Changes to a minibinder modelled against hemerythrin

The site on this Pseudomonadota hemerythrin posed a mixed chemical problem. Its helices displayed aromatic and aliphatic side chains among acids and arginines, so a binder had to cover nonpolar surface while accommodating charges of both signs.

Target sequence: MRPVTAGGEKSMELVRWKSEFNLGLDGIDEQHQTLLDLINEVWRLIIAKADPQAVMKVLEELEHYTREHFRDEEAFMRAVGYKGVEAHVREHEAFVTRIEREKRGAQAAGQLSLDLLRFLENWLIDHIQGSDRAYAEYVQKRSSGSLLSRFFRRFR

Starting binder, 63 residues: MSKKSKLEEIKEYMKKGDMDEAFKIVEKMDLSEEKKIILGLAVYNLGREGKKEDLFEILKIIQ

All structures and outcomes were computed, not measured. Each mutant was built from the current lead, initially the starting binder, and compared with it. Changed residues belonged to the binder, and their contact partners to the target.

Mutant 1. Val26 to Tyr and Ile61 to Gln replaced side chains resting on target Ala79 and Phe151, respectively. Together they severely impaired predicted binding. No reliable complex emerged; crowding near Ala79 or added polarity beside Phe151 may have contributed.

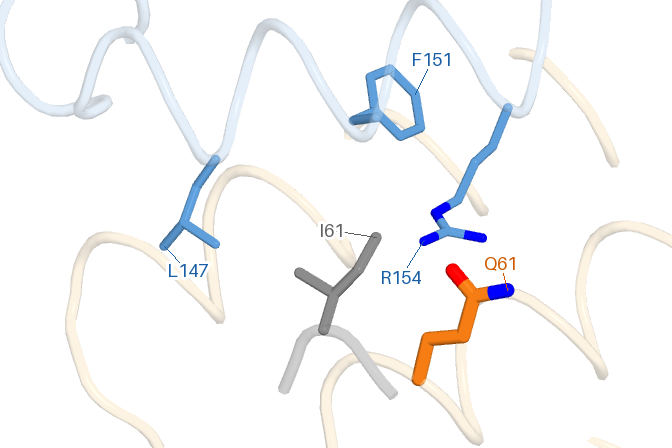
Ile61 to Gln near target Phe151, with the old side chain gray, the new one orange and target residues blue. Only one of the repeated predictions is pictured each time, with dashes for its possible hydrogen bonds; the text goes by what most predictions agree on, which may be fewer bonds.

Mutant 2. Phe23 to Leu shrank a helix 2 residue covering target Asp72, Ala75 and Phe76, and Glu33 to Gln neutralized the partner of Tyr138 and Arg142. Modelled engagement waned sharply. The binder could not be placed reliably, leaving the cause unresolved.

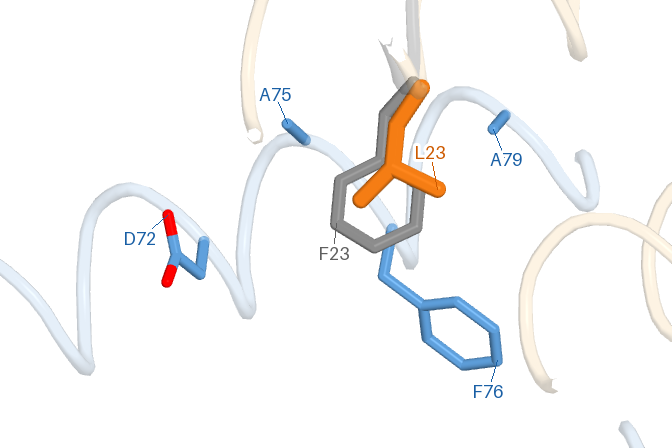
Phe23 to Leu near target Asp72, Ala75 and Phe76.

Mutant 3. Phe23 to Trp enlarged the same aromatic residue, and Glu34 to Arg reversed a charge grazing target Arg142. Predicted affinity fell steeply. No dependable arrangement was found, possibly because of excess bulk or repulsion between arginines.

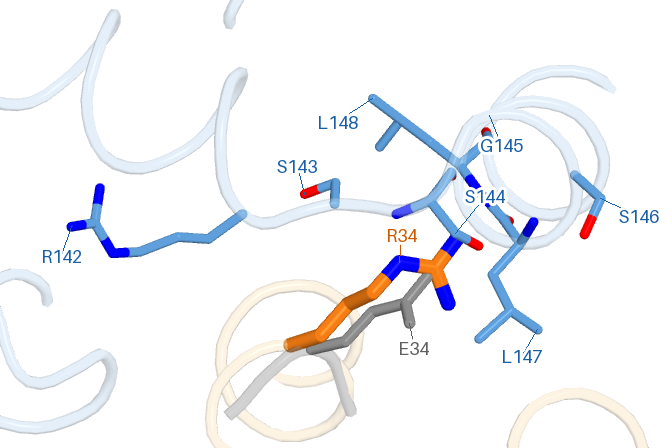
Glu34 to Arg near target Arg142 through Leu148.

Mutant 4. Val26 to Leu, Ile37 to Tyr and Ile58 to Val altered contacts with target Ala79, the Val80/Val139/Arg142 patch and Phe155, respectively. The complex was expected to form less readily. The binder docked differently, with Leu26 detached, Val58 on Phe76 and Tyr37 on Arg142, Ser143, Leu147 and Phe151. The ring perhaps fitted the valine patch poorly.

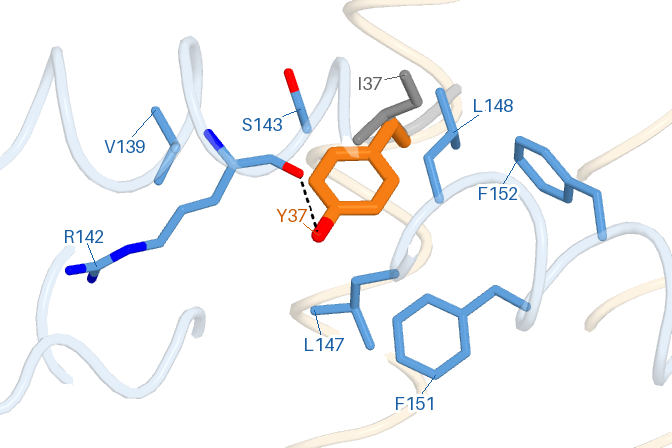
Ile37 to Tyr near target Arg142, Leu147 and Phe151.

Mutant 5. Asp20 to Ala removed an acid lying against target Arg71, and Leu41 to Ile reshaped a helix 3 contact with Leu25 and Phe76. The predicted outcome was a gain, and this became the current lead. Ile41 additionally reached Val139 and Phe152. The Ala20 backbone hydrogen-bonded to Asp72, while binder Asp18 and Glu21 formed salt bridges with Arg71. Fuller nonpolar packing or less repulsion from Asp72 could have helped.

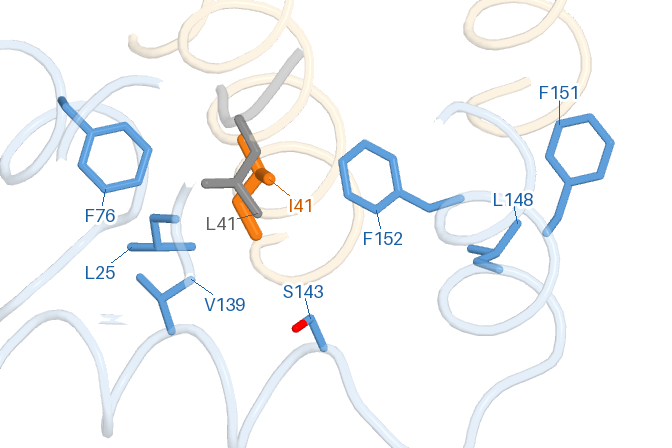
Leu41 to Ile among target Leu25, Phe76, Val139 and Phe152.

Mutant 6. Met19 to Leu, Phe23 to Ile and Val26 to His altered the helix 2 face spanning target Asp72, Ala75, Phe76 and Ala79. They were predicted to leave a much poorer binder. No credible complex remained, so the changes could not be judged separately.

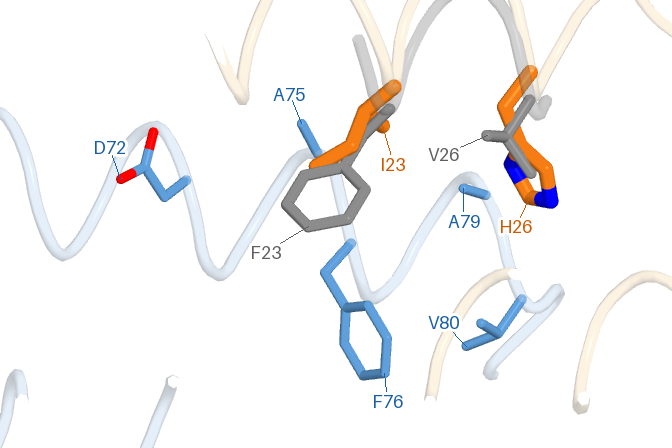
Phe23 to Ile and Val26 to His near target Phe76 and Ala79.

Mutant 7. Glu27 to Asp and Glu34 to Asp shortened acids touching target Arg78/Ala79 and Ser146, respectively. They accompanied Gly40 to Glu, beside Phe76, and Tyr44 to Leu, at a ring contacting Gly27, Ile28, Gln31 and Phe76. The set greatly impaired modelled binding. The binder shifted, Asp27 disengaged, and Leu44 retained only Ile28 and Phe76. Losing the tyrosine's hydrogen bond to Gln31 and pressing Glu40 against nonpolar Ala79 and Val80 were plausible costs.

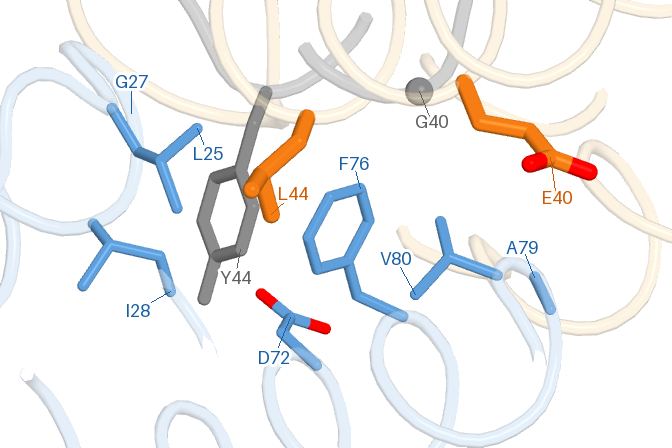
Tyr44 to Leu and Gly40 to Glu near target Ile28, Phe76 and Val80.

Mutant 8. Phe23 to Gly removed the side chain over target Phe76, and Glu33 to Lys reversed the charge paired with Arg142. Predicted engagement weakened drastically. The binder adopted another orientation, with Lys33 on Leu148, probably reflecting lost packing and charge pairing.

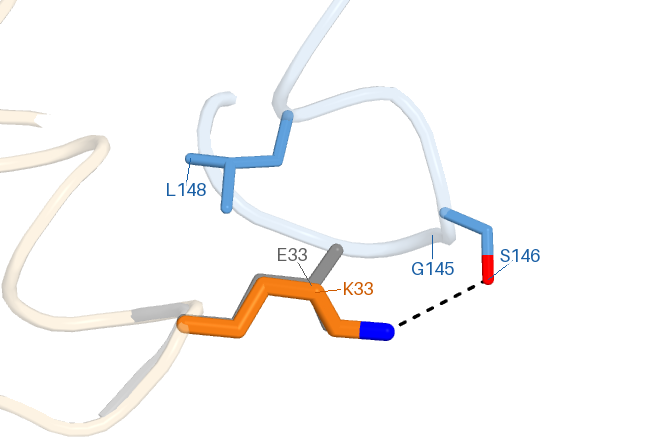
Glu33 to Lys near target Ser146 and Leu148.

Mutant 9. Lys36 to Asp, at the edge of target Ala79 and Val80, accompanied Ile38 to Tyr, on Leu148 and Phe152, and Tyr44 to Leu, at the Gln31 hydrogen bond. Computed affinity dropped sharply. The placement was unreliable, but the result again suggested a role for the Tyr44 ring and hydroxyl.

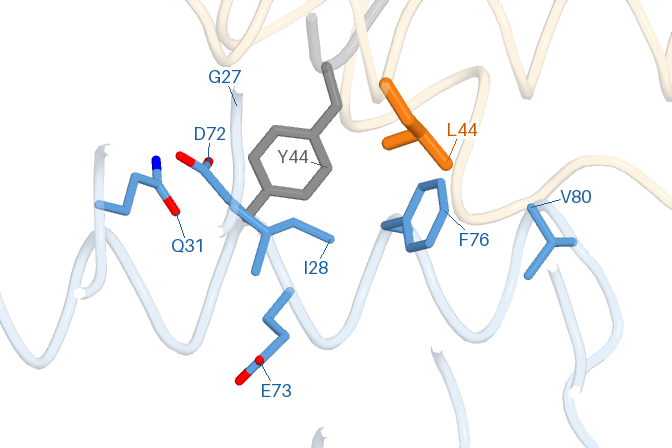
Tyr44 to Leu near target Ile28, Gln31 and Phe76.

Mutant 10. Ala20 to Asp restored the acid beside target Arg71 and Asp72, and Ala42 to Ile enlarged a contact with Phe152. The complex was predicted to form far less readily. No trustworthy structure resulted. Since the starting binder had accommodated Asp20, crowding by Ile42 may have contributed.

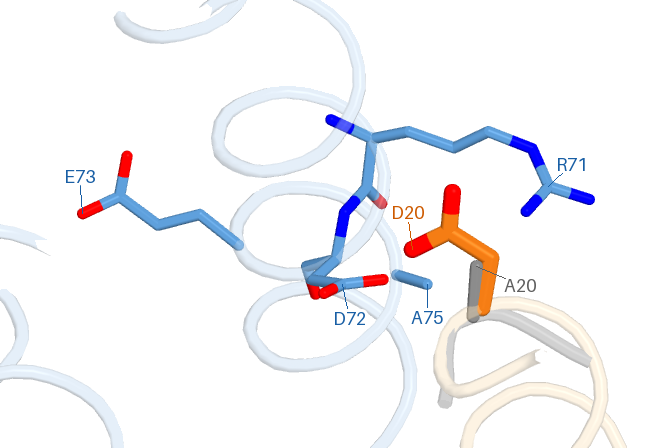
Ala20 to Asp near target Arg71 and Asp72.

Mutant 11. Phe23 to Ile, over target Asp72, Ala75 and Phe76, was paired with Lys36 to Arg, bordering Ala79 and Val80. The modelled result was a large loss. Ile23 kept Ala75 and Phe76, and Arg36 hydrogen-bonded to the Ala79 backbone. However, binder Ile37 and Ile41 both left Val139, suggesting that helix 3 sat less snugly.

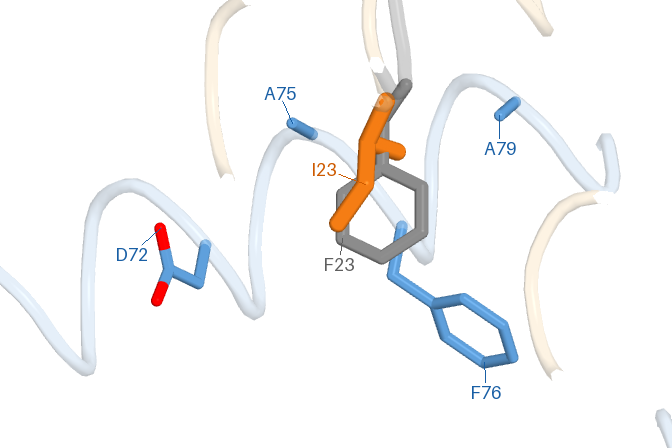
Phe23 to Ile near target Ala75 and Phe76.

Mutant 12. Ala20 to Arg placed a cation beside target Arg71, and Ile37 to Glu put an acid at the Val80/Val139/Arg142 patch. The pair was expected to make a far poorer binder. No convincing complex formed, consistent with repulsion from Arg71 or the cost of burying charge against valines.

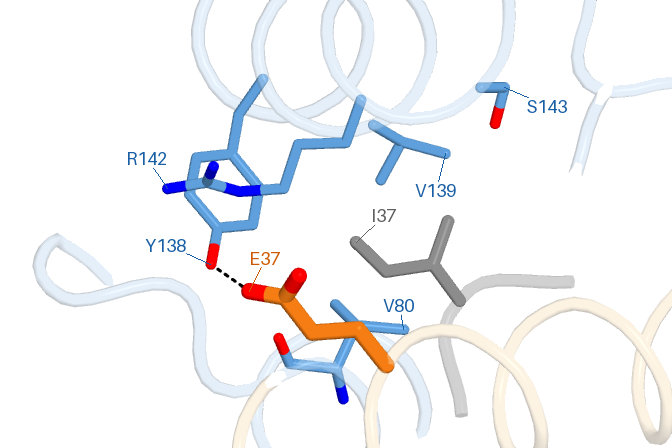
Ile37 to Glu near target Val80, Val139 and Arg142.

Mutant 13. Met19 to Thr, Ile37 to Ser and Glu57 to Trp altered contacts with target Asp72, the valine patch and Phe151/Phe155, respectively. Predicted binding was heavily impaired. Thr19 retained Asp72 and Trp57 met Arg154, but Ser37 only skimmed the valines, probably being too small and polar to cover them.

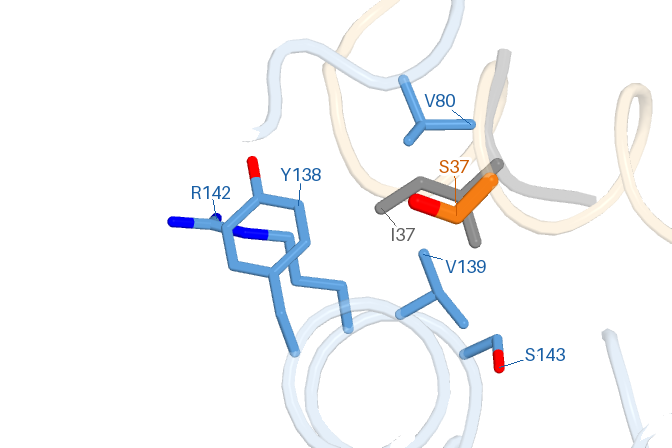
Ile37 to Ser near target Val80 and Val139.

Mutant 14. Phe23 to Asp and Lys24 to Arg, near target Asp72/Phe76 and Arg71, accompanied Glu33 to Lys and Glu34 to Asp, at Tyr138/Arg142 and Ser146. Modelled engagement declined steeply. No reliable placement was found. Like charges opposite Asp72 and Arg142 were possible causes.

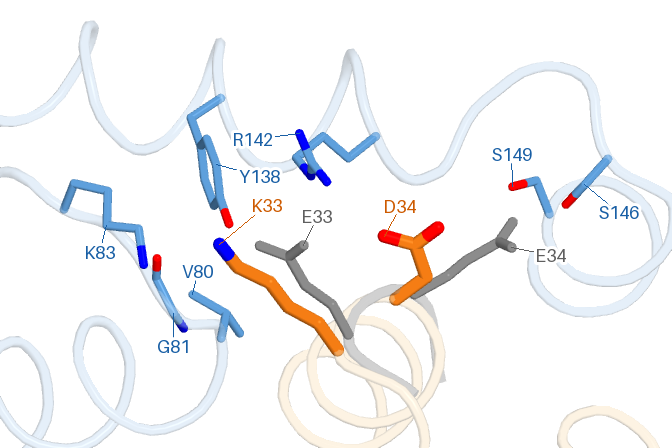
Glu33 to Lys and Glu34 to Asp near target Tyr138, Arg142 and Ser146.

Mutant 15. Met19 to Leu, on target Asp72, joined Gly40 to Ala, just reaching Phe76, and Glu49 to Leu, which had no stable partner. Predicted affinity rose, and all three changes were carried forward. Leu19 only brushed Asp72, but Ala40 packed on Phe76, Leu49 lay against target Asp26 and Glu30, and binder Arg48 gained a hydrogen bond to Tyr65. Filling a small gap and removing an acid near other acids were both plausible benefits.

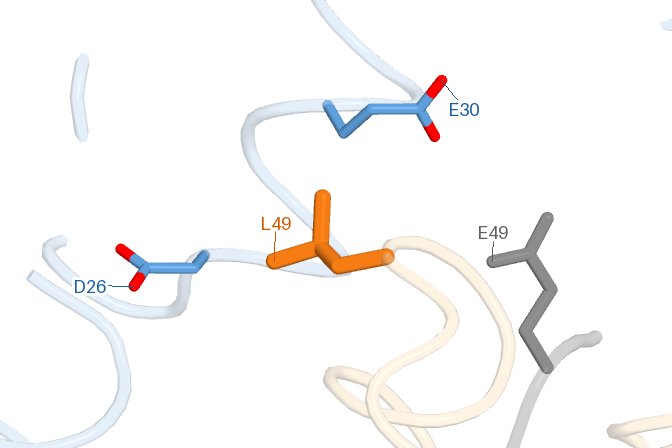
Glu49 to Leu near target Asp26 and Glu30.

Mutant 16. Arg48 to Ile replaced the partner of target Glu30 and Tyr65, and Glu57 to Ala trimmed a contact with Phe151. The complex was expected to form about as readily, and the current lead was retained. Ile48 still packed on target Gly27, Glu30 and Gln31, while Ala57 lost contact, suggesting that the arginine's polar bonds were dispensable here.

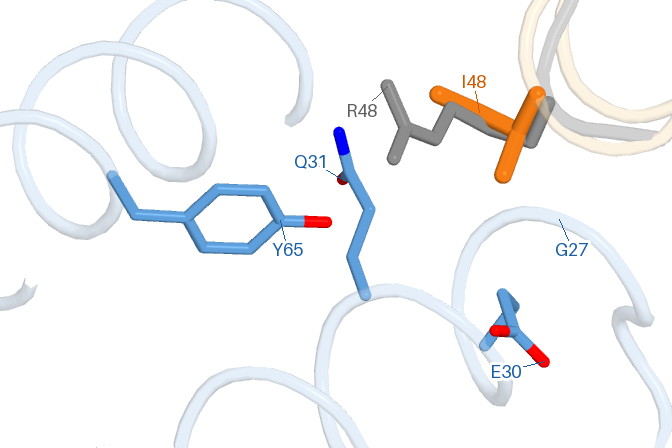
Arg48 to Ile near target Glu30, Gln31 and Tyr65.

Mutant 17. Phe23 to Leu, over target Asp72, Ala75 and Phe76, was combined with Ile38 to Asp and Leu46 to Tyr, which grazed Leu147 and Phe155, and Ile62 to Val, which had no partner. The computed outcome was a gain, making this the current lead. Leu23 kept Ala75 and Phe76, while Tyr46 and Val62 made no lasting contact. Asp38 hydrogen-bonded to Ser143 and Ser144, perhaps offsetting the lost salt bridge from binder Glu33 to Arg142. Unlike mutant 2, this design paired Leu23 with Glu33, although other residues also differed.

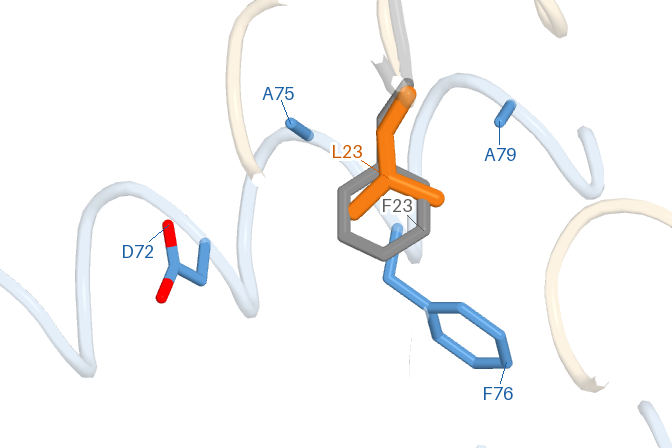
Phe23 to Leu near target Ala75, Phe76 and Ala79.

Mutant 18. Leu23 to Lys, on target Ala75 and Phe76, accompanied Glu33 to Arg, at the Tyr138 hydrogen bond. They were predicted to leave a poorer binder. Those contacts survived and Lys23 bonded to the Asp72 backbone, although binder Leu19 left Asp72. Positive charge beside Phe76 or Arg142 may have been unfavorable.

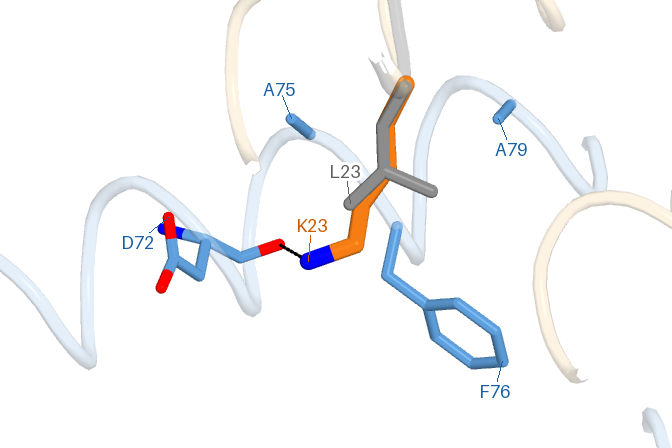
Leu23 to Lys near target Asp72, Ala75 and Phe76.

The best design was mutant 17, which retained the changes from mutants 5 and 15. Its interface was modelled confidently, and its predicted binding far exceeded that of the starting binder.

Final binder: MSKKSKLEEIKEYMKKGDLAEALKIVEKMDLSEEKKIDLAIAVYNYGRLGKKEDLFEILKIVQ

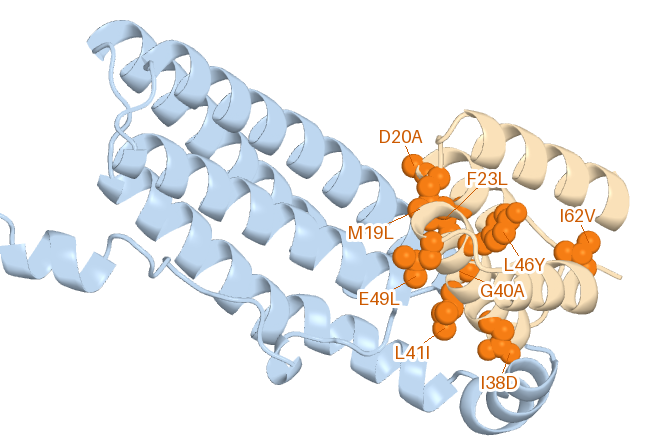
The final complex, with the target pale blue, the binder pale orange and side chains differing from the start as orange spheres.

Because changes always came in groups, individual preferences remained inferences. The predictions favored a nonpolar core over target Phe76 and its neighbors: Leu or Phe at binder position 23, Val26, Ile37, Ala40 and Ile41, with Tyr44 adding a hydrogen bond to target Gln31. Around this core they favored binder Asp18 and Glu21 facing target Arg71, Ala20 beside Asp72, Glu33 at Tyr138, Asp38 at Ser143 and Ser144, and uncharged Leu49 near Asp26 and Glu30. Position 48 tolerated Arg or Ile. They argued against charge at binder positions 23, 37 and 40, cations facing the target's arginines, larger residues at 26, and replacement of Ile37 or Tyr44.